# Substitutions in an antibody Fv against a Nif11-like leader peptide protein

An arginine projecting from a helix was the most distinctive residue of the site on the target, a Nif11-like leader peptide domain-containing protein from Xanthomonadaceae. In the starting antibody Fv, it lay against heavy-chain aromatic rings and paired with a light-chain aspartate. All structures and binding effects described here were computed, and only experiments could confirm them.

Target sequence: MTQFNIRLDQRLDDLATFERRLQAQDPAALADTDASDILRVSTSLGEDEIAASLRMAGHTGETVQIERQASTCCGGCGG

Starting design: VH: EVQLVQSGAEVKKPGSSVKVSCKASGGTFSEAWFSWVRQAPGQGLEWMGVIVGITGKPNYAQKFQGRVTITADESTSTAYMELSSLRSEDTAVYYCAREDYDFDTGELSDYWGQGTLVTVSS VL: NFMLTQPHSVSESPGKTVTISCTRSSGGDIFERVQWYQQRPGSAPTTVIYDSNKRPSGVPDRFSGSIDSSSNSASLTISGLKTEDEADYYCQSRDFGQRERVFGGGTKLTVL

In silico complex, binder last:
Amino acid sequence: MTQFNIRLDQRLDDLATFERRLQAQDPAALADTDASDILRVSTSLGEDEIAASLRMAGHTGETVQIERQASTCCGGCGG
Amino acid sequence: EVQLVQSGAEVKKPGSSVKVSCKASGGTFSEAWFSWVRQAPGQGLEWMGVIVGITGKPNYAQKFQGRVTITADESTSTAYMELSSLRSEDTAVYYCAREDYDFDTGELSDYWGQGTLVTVSS
Amino acid sequence: NFMLTQPHSVSESPGKTVTISCTRSSGGDIFERVQWYQQRPGSAPTTVIYDSNKRPSGVPDRFSGSIDSSSNSASLTISGLKTEDEADYYCQSRDFGQRERVFGGGTKLTVL
Repeated sequence: MTQFNIRLDQRLDDLATFERRLQAQDPAALADTDASDILRVSTSLGEDEIAASLRMAGHTGETVQIERQASTCCGGCGG
Repeated sequence: EVQLVQSGAEVKKPGSSVKVSCKASGGTFSEAWFSWVRQAPGQGLEWMGVIVGITGKPNYAQKFQGRVTITADESTSTAYMELSSLRSEDTAVYYCAREDYDFDTGELSDYWGQGTLVTVSS
Repeated sequence: NFMLTQPHSVSESPGKTVTISCTRSSGGDIFERVQWYQQRPGSAPTTVIYDSNKRPSGVPDRFSGSIDSSSNSASLTISGLKTEDEADYYCQSRDFGQRERVFGGGTKLTVL
């Protein structure tokens, strides 16, 4: 279970639908936009699954920067 | 039309477990997200967790982690919630809810079971 | 500890407009993606607003939702109040840190 910080050249048109696509594979997945306009994703999915979901939202290739964050586990973090 | 029918009311002793069923008819089970929400008498709603029907992967609220088990059986179109180590404060109506989202239109539909009263008393 | 605070009760006359607030206790992220539920006495809840401002089919357009991210608050507005709107109303949002959904405490709407 990992947090990813994602930089895009344009904001997602529909964050809600993006989150729902992640949740179809990982119901614990969450996505939001932080105060610095970074797309945050918390999930047990890998970078490949996240990239695939971003492609479905029209975000592809070199304009997408997915950064895995250092351990985000707090005591009792599940899945 | 989607319908959710829950199992009947139960009276339980402290320290025991309860397993509530939620049978779905209509719609497609594999596309559905099933949530469990409880409501103590005279109180508000409390989210317990969710499962995705086809994957069978649950997610639980931290308050219930370690005591709740949410499962789904695609062959019978039934979701289950089991709560262990029951206490009197677990007395509540337990609801299952199904949320369907149409990715083409962005439309959300929700469907709720009738609720199951679980009374925990000595 | 993420909490959503709602007024305990609100009342207003038929034909008027009421606004029910939902305030998040904390957050370093943008407050968004709020869902509103209506629960009539003796019944299960139903969704009246999802994704902050969208209505499911069958919900009248006199129900509307909004977000003020700078104040960490969301609002459900019901215009043209009818006696059938008398119910309990709950907001719900996501707690990103705890990976869960959280309900507000609920608001009893009385239509007098």

Numbering ran sequentially along each chain, without an antibody numbering scheme. Each variant was made from the current lead, initially the starting design.

(1) Changing heavy-chain tryptophan 33 to tyrosine, light-chain isoleucine 30 to asparagine and light-chain phenylalanine 96 to isoleucine gave a poorer predicted binder. The tryptophan had contacted target Gln23, and the original isoleucine target Thr33, while the phenylalanine had covered target strand residues Leu30 to Asp32 and Arg40 to Ser42. The variant could not be placed reliably on the target, so its contacts offered no explanation. It was not kept.

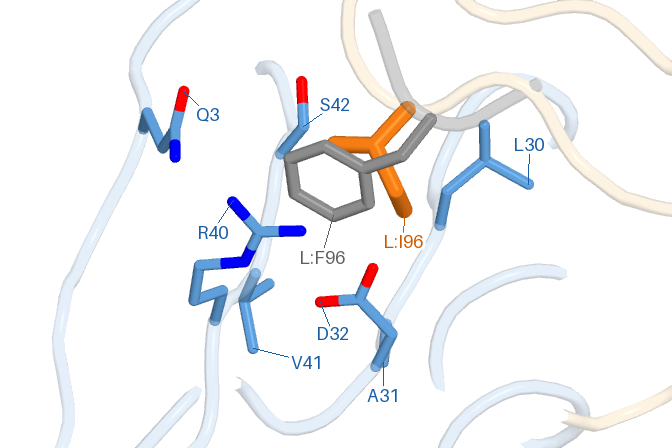
Light-chain phenylalanine 96 (gray) to isoleucine (orange), with target residues including Leu30, Arg40 and Val41 in blue. Each close-up shows one of several predicted models, with close polar atoms joined by dashes; the discussion ignores those that don't recur across predictions.

(2) Heavy-chain lysine 57 to isoleucine, heavy-chain asparagine 59 to tryptophan and light-chain arginine 33 to tyrosine were predicted to be tolerated, with little net change. The isoleucine settled against target Pro27, and the tryptophan reached target Met1 as well as Ala28. The tyrosine replaced a salt bridge to target Glu19 with packing and a hydrogen bond to the target Leu15 backbone. The added contacts may have offset the lost charge pair. The current lead was unchanged.

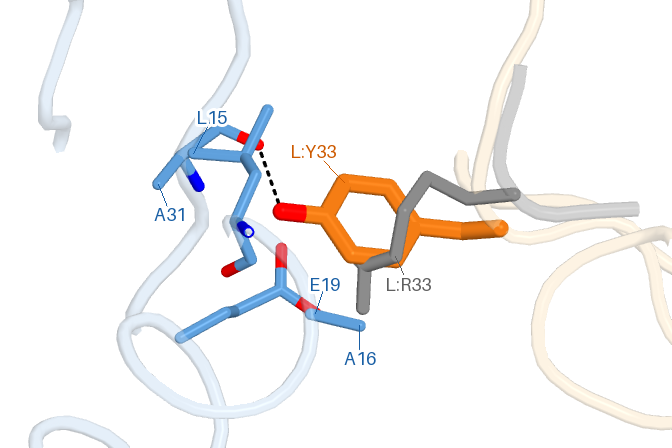
Light-chain arginine 33 to tyrosine, beside target Leu15, Ala16, Glu19 and Ala31.

(3) Heavy-chain tyrosine 101 to phenylalanine, with light-chain aspartate 51 to proline and arginine 101 to lysine, was expected neither to help nor to hurt. Without its hydroxyl, the ring lost a hydrogen bond to target Thr17 but lay against Thr17 and Arg20. The proline removed a salt bridge to target Arg20, while heavy-chain Glu99 formed one, possibly compensating. The starting design remained the current lead.

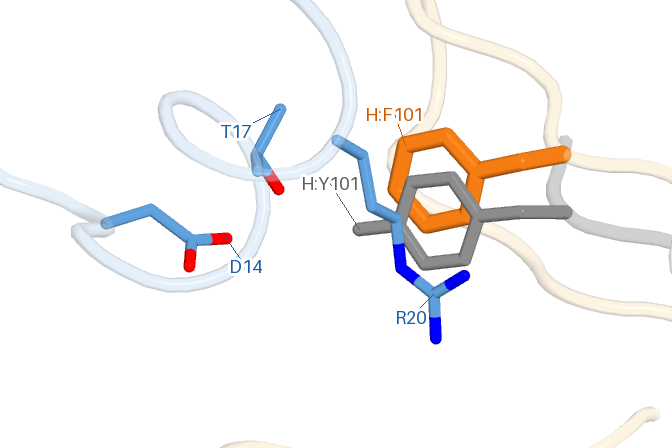
Heavy-chain tyrosine 101 to phenylalanine, near target Asp14, Thr17 and Arg20.

(4) Combining heavy-chain tyrosine 101 to glutamate with light-chain isoleucine 30 to asparagine and phenylalanine 96 to tryptophan was predicted to be severely damaging. No dependable binding geometry emerged, and the variant was discarded. Like variant 1, it replaced light-chain Ile30 and Phe96, suggesting that the fit against the target strands was sensitive, although neither substitution was tested alone.

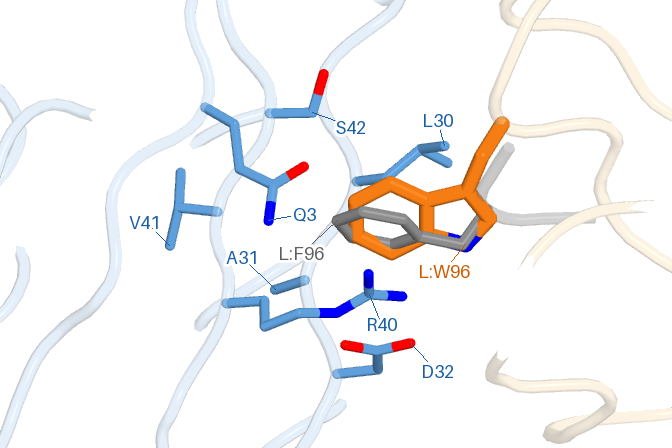
Light-chain phenylalanine 96 to tryptophan, with target residues including Leu30, Asp32, Arg40 and Ser42.

(5) Heavy-chain tyrosine 101 to valine and light-chain glutamate 32 to glutamine produced a far better predicted binder. The Fv shifted on the target, and the compact valine fitted against target Ala16, Thr17 and Arg20. That arginine exchanged its salt bridge with light-chain Asp51 for one with heavy-chain Glu99. Where the light-chain glutamate had only grazed the surface, glutamine rested on target Thr33 and made backbone hydrogen bonds with target Asp32 and Thr33. Removing a negative charge near that aspartate plausibly allowed a closer approach, but the contributions of the two substitutions could not be separated. This variant became the current lead.

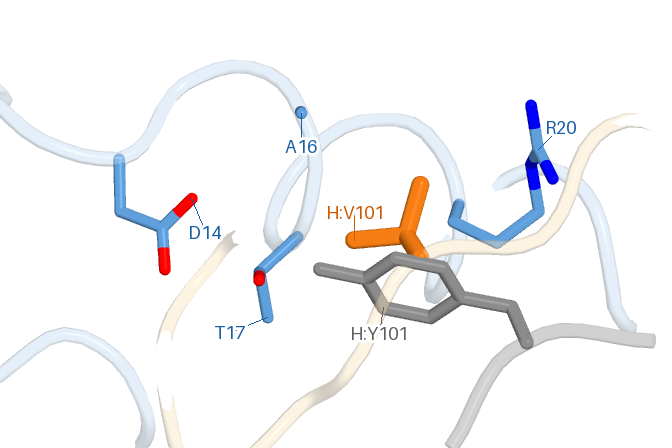
Heavy-chain tyrosine 101 to valine, beside target Asp14, Ala16, Thr17 and Arg20.

(6) Heavy-chain tryptophan 33 to phenylalanine, heavy-chain phenylalanine 103 to tyrosine and light-chain glycine 97 to isoleucine were together expected to enhance affinity. Both rings kept their predecessors' partners: target Arg20 and Gln23 for heavy-chain Phe33, and target Thr17, Arg20 and Arg21 for heavy-chain Tyr103. The isoleucine made no lasting contact, although light-chain Phe31 gained packing against target Thr33. These small differences did not clearly explain the gain. All three substitutions were carried into the current lead.

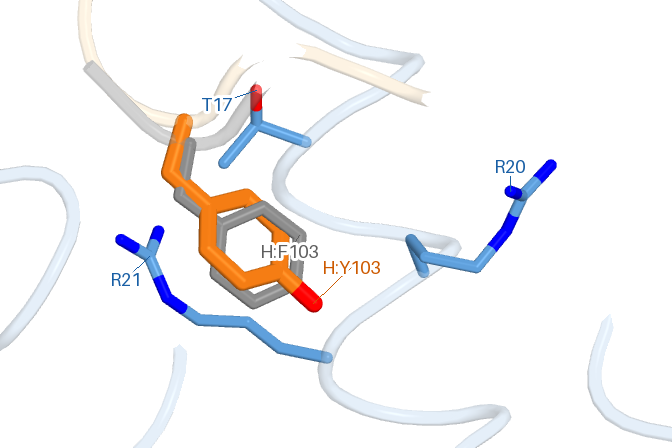
Heavy-chain phenylalanine 103 to tyrosine, with target Thr17, Arg20 and Arg21.

(7) Heavy-chain asparagine 59 to methionine, with light-chain phenylalanine 31 to glutamate and arginine 99 to valine, was expected to hurt. The methionine and valine added contacts with target Pro27 and Ala28, respectively. The glutamate formed a salt bridge to target Arg40, but it gave up the ring's packing across target Asp32 to Asp34 and put a negative charge beside Asp32. Light-chain Gln32 also lost its backbone pairing with target Thr33. Disruption along this strand probably outweighed the gains, and the variant was dropped.

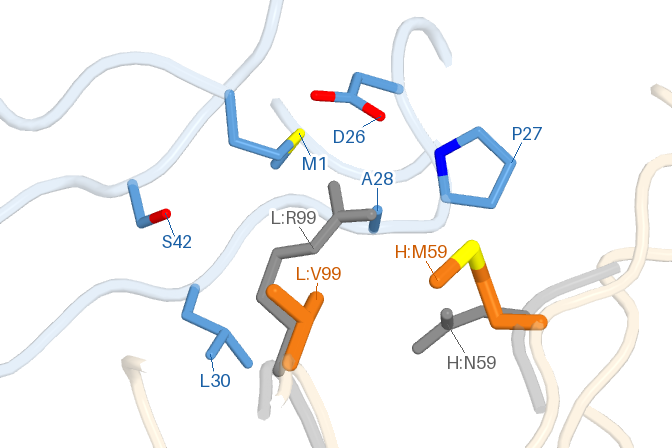
Light-chain arginine 99 to valine and heavy-chain asparagine 59 to methionine, near target Met1, Pro27 and Ala28.

(8) Changing heavy-chain aspartate 102 to threonine, heavy-chain glycine 106 to glutamate and light-chain aspartate 95 to lysine was expected to reduce affinity sharply. The threonine and lysine stayed at the margin of the interface, as the aspartates had. The glutamate pressed against target Asp14, which the glycine had only brushed, and heavy-chain Val101 and Tyr103 lost part of their packing on the helix. Charge repulsion may have displaced the loop. The current lead was retained.

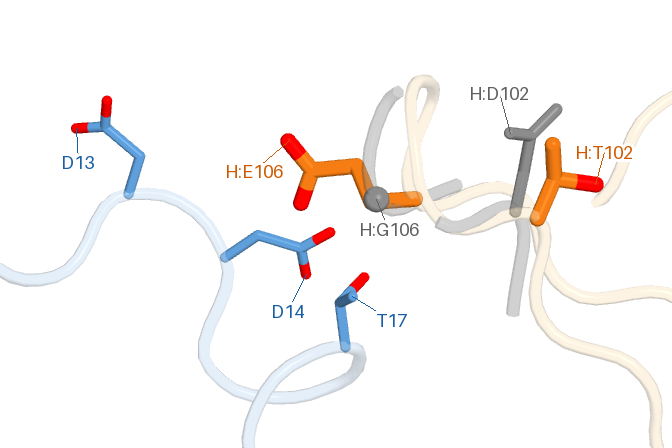
Heavy-chain glycine 106 to glutamate and aspartate 102 to threonine, beside target Asp13, Asp14 and Thr17.

(9) With heavy-chain valine 101 to histidine and light-chain isoleucine 30 to leucine, the Fv was a poorer predicted binder. Histidine kept the valine's contact with target Arg20 but lost Ala16 and Thr17, suggesting a less complete fit to the helix. The leucine only skimmed the target, while neighbouring light-chain Phe31 lost its packing on target Asp32 and Thr33. Neither substitution was kept.

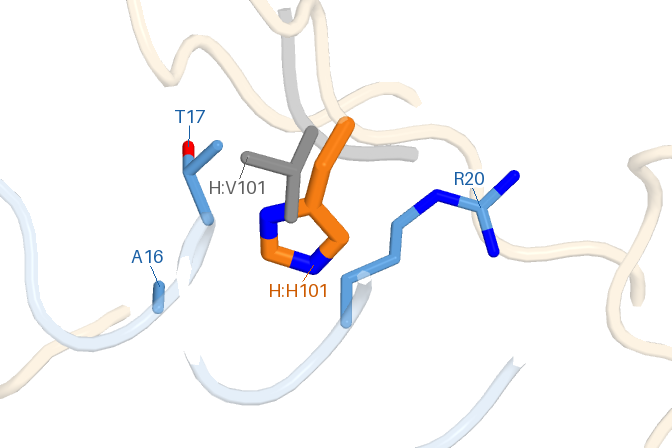
Heavy-chain valine 101 to histidine, with target Ala16, Thr17 and Arg20.

(10) Pairing heavy-chain proline 58 to threonine with heavy-chain valine 101 to histidine was predicted to be damaging. The threonine scarcely reached target Pro27. This time histidine packed only against target Ala16, and target Arg20 lost both its salt bridge to heavy-chain Glu99 and its packing with heavy-chain Tyr103. The repeated result implicated histidine, although it was never tested alone. The current lead stood.

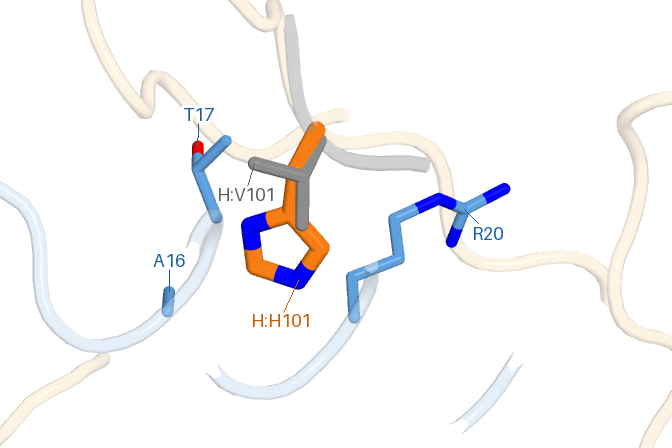
Heavy-chain valine 101 to histidine, shown beside target Ala16, Thr17 and Arg20.

(11) Heavy-chain glycine 106 to serine and light-chain isoleucine 30 to leucine were expected to reduce affinity. Both positions had previously made little contact. Serine now hydrogen-bonded to target Asp14, and leucine lay against target Asp34 and Ala35. However, light-chain Phe31 lost its packing across target Asp32 to Asp34. A similar loss in variant 9 suggested that leucine unsettled the adjacent ring. The pair was not adopted.

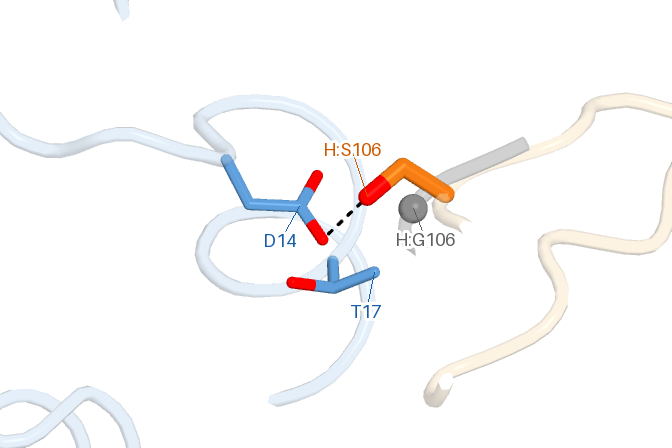
Heavy-chain glycine 106 to serine, near target Asp14 and Thr17.

(12) Light-chain arginine 33 to asparagine and arginine 94 to lysine yielded a poorer predicted binder. Both arginines had formed salt bridges to target Glu19. Lysine preserved its bridge, whereas asparagine offered a neutral hydrogen bond and no longer engaged target Ala31 or Asp32. The shorter reach of asparagine was a plausible cause, and a new bridge from light-chain Arg101 to target Glu19 apparently did not compensate. The current lead was unchanged.

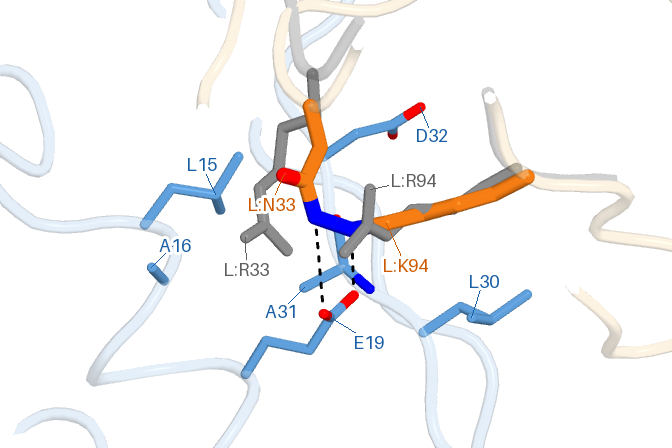
Light-chain arginine 33 to asparagine and arginine 94 to lysine, with target residues including Leu15, Glu19 and Ala31.

(13) Heavy-chain threonine 55 to isoleucine, heavy-chain lysine 57 to valine and light-chain arginine 99 to tryptophan were expected to hurt. The isoleucine gained packing on target Ala24, and the tryptophan kept contact with target Met1 while adding a hydrogen bond to Ser42. The valine largely lost the lysine's contact with target Pro27. These mixed changes left the outcome unexplained, and the variant was set aside.

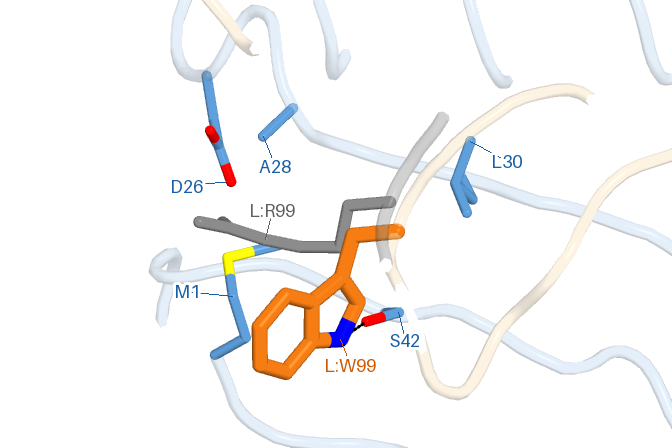
Light-chain arginine 99 to tryptophan, near target Met1, Ala28 and Ser42.

(14) Heavy-chain threonine 55 to glutamine with light-chain arginine 94 to tyrosine made a far poorer predicted binder. The glutamine gave up only marginal contacts. Tyrosine still lay against target Leu30 but lacked the salt bridge to target Glu19, and light-chain Phe31 lost its hold on target Asp32 to Asp34. Removal of the charge pair probably contributed, together with the loosened strand packing. The variant was not carried forward.

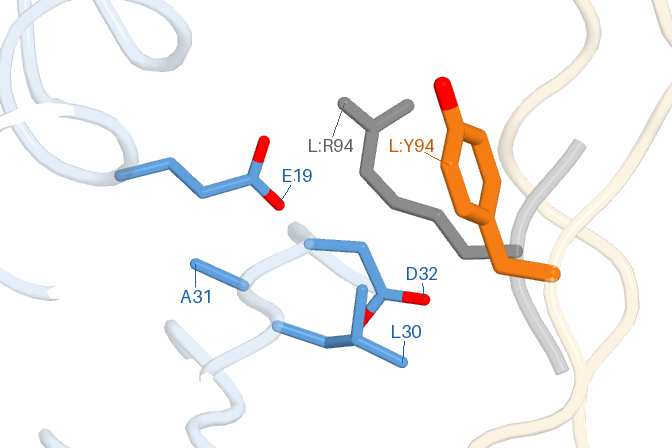
Light-chain arginine 94 to tyrosine, beside target Glu19, Leu30, Ala31 and Asp32.

(15) Heavy-chain valine 101 to tyrosine, heavy-chain glycine 106 to serine and light-chain phenylalanine 31 to isoleucine were predicted to be damaging. The Fv shifted, with tyrosine hydrogen-bonding to target Thr17 and serine to target Asp14 and Thr17. The isoleucine maintained none of the phenylalanine's contacts, and light-chain Gln32 lost its backbone hydrogen bonds with target Asp32 and Thr33. New polar contacts around the helix apparently could not make up for losses along the strand. The current lead was retained.

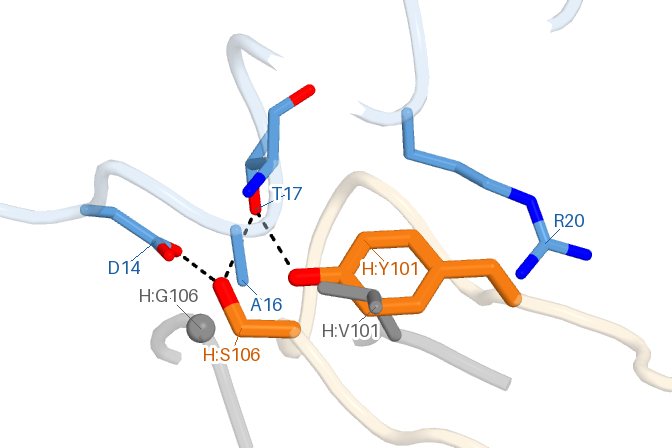
Heavy-chain valine 101 to tyrosine and glycine 106 to serine, with target Asp14, Ala16, Thr17 and Arg20.

Variant 6 was the best design overall, a far better predicted binder than the start, with a confidently modelled interface. It carried heavy-chain Phe33, Val101 and Tyr103 and light-chain Gln32 and Ile97.

Final design: VH: EVQLVQSGAEVKKPGSSVKVSCKASGGTFSEAFFSWVRQAPGQGLEWMGVIVGITGKPNYAQKFQGRVTITADESTSTAYMELSSLRSEDTAVYYCAREDVDYDTGELSDYWGQGTLVTVSS VL: NFMLTQPHSVSESPGKTVTISCTRSSGGDIFQRVQWYQQRPGSAPTTVIYDSNKRPSGVPDRFSGSIDSSSNSASLTISGLKTEDEADYYCQSRDFIQRERVFGGGTKLTVL

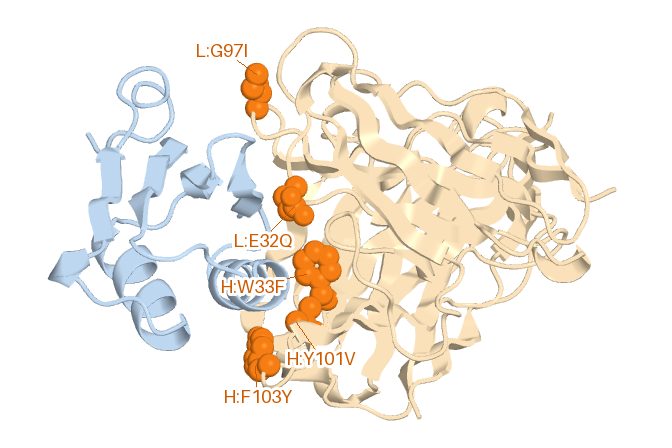
The final complex, with the target in pale blue, the binder in pale orange and side chains differing from the start as orange spheres.

The predictions favored a binder that held the target's helix and strands together. On the helix, they favored a compact hydrophobic residue at heavy-chain position 101, aromatic rings at heavy-chain positions 33 and 103 around target Arg20, and heavy-chain Glu99 to pair with its charge. Target Glu19 was best served by long, positive side chains at light-chain positions 94 and 33, although tyrosine at the latter was tolerated in one combination. Along the strands, the predictions favored phenylalanines at light-chain positions 31 and 96, with neutral light-chain Gln32 pairing backbone to backbone with target Thr33.

Because substitutions always came in groups, the features to avoid were inferred. They included acidic side chains facing target Asp14 or Asp32, histidine at heavy-chain position 101, replacement of heavy-chain Gly106 or light-chain Ile30, and loss of the charge at light-chain position 94. Extra peripheral contacts brought no net predicted benefit when the central packing loosened.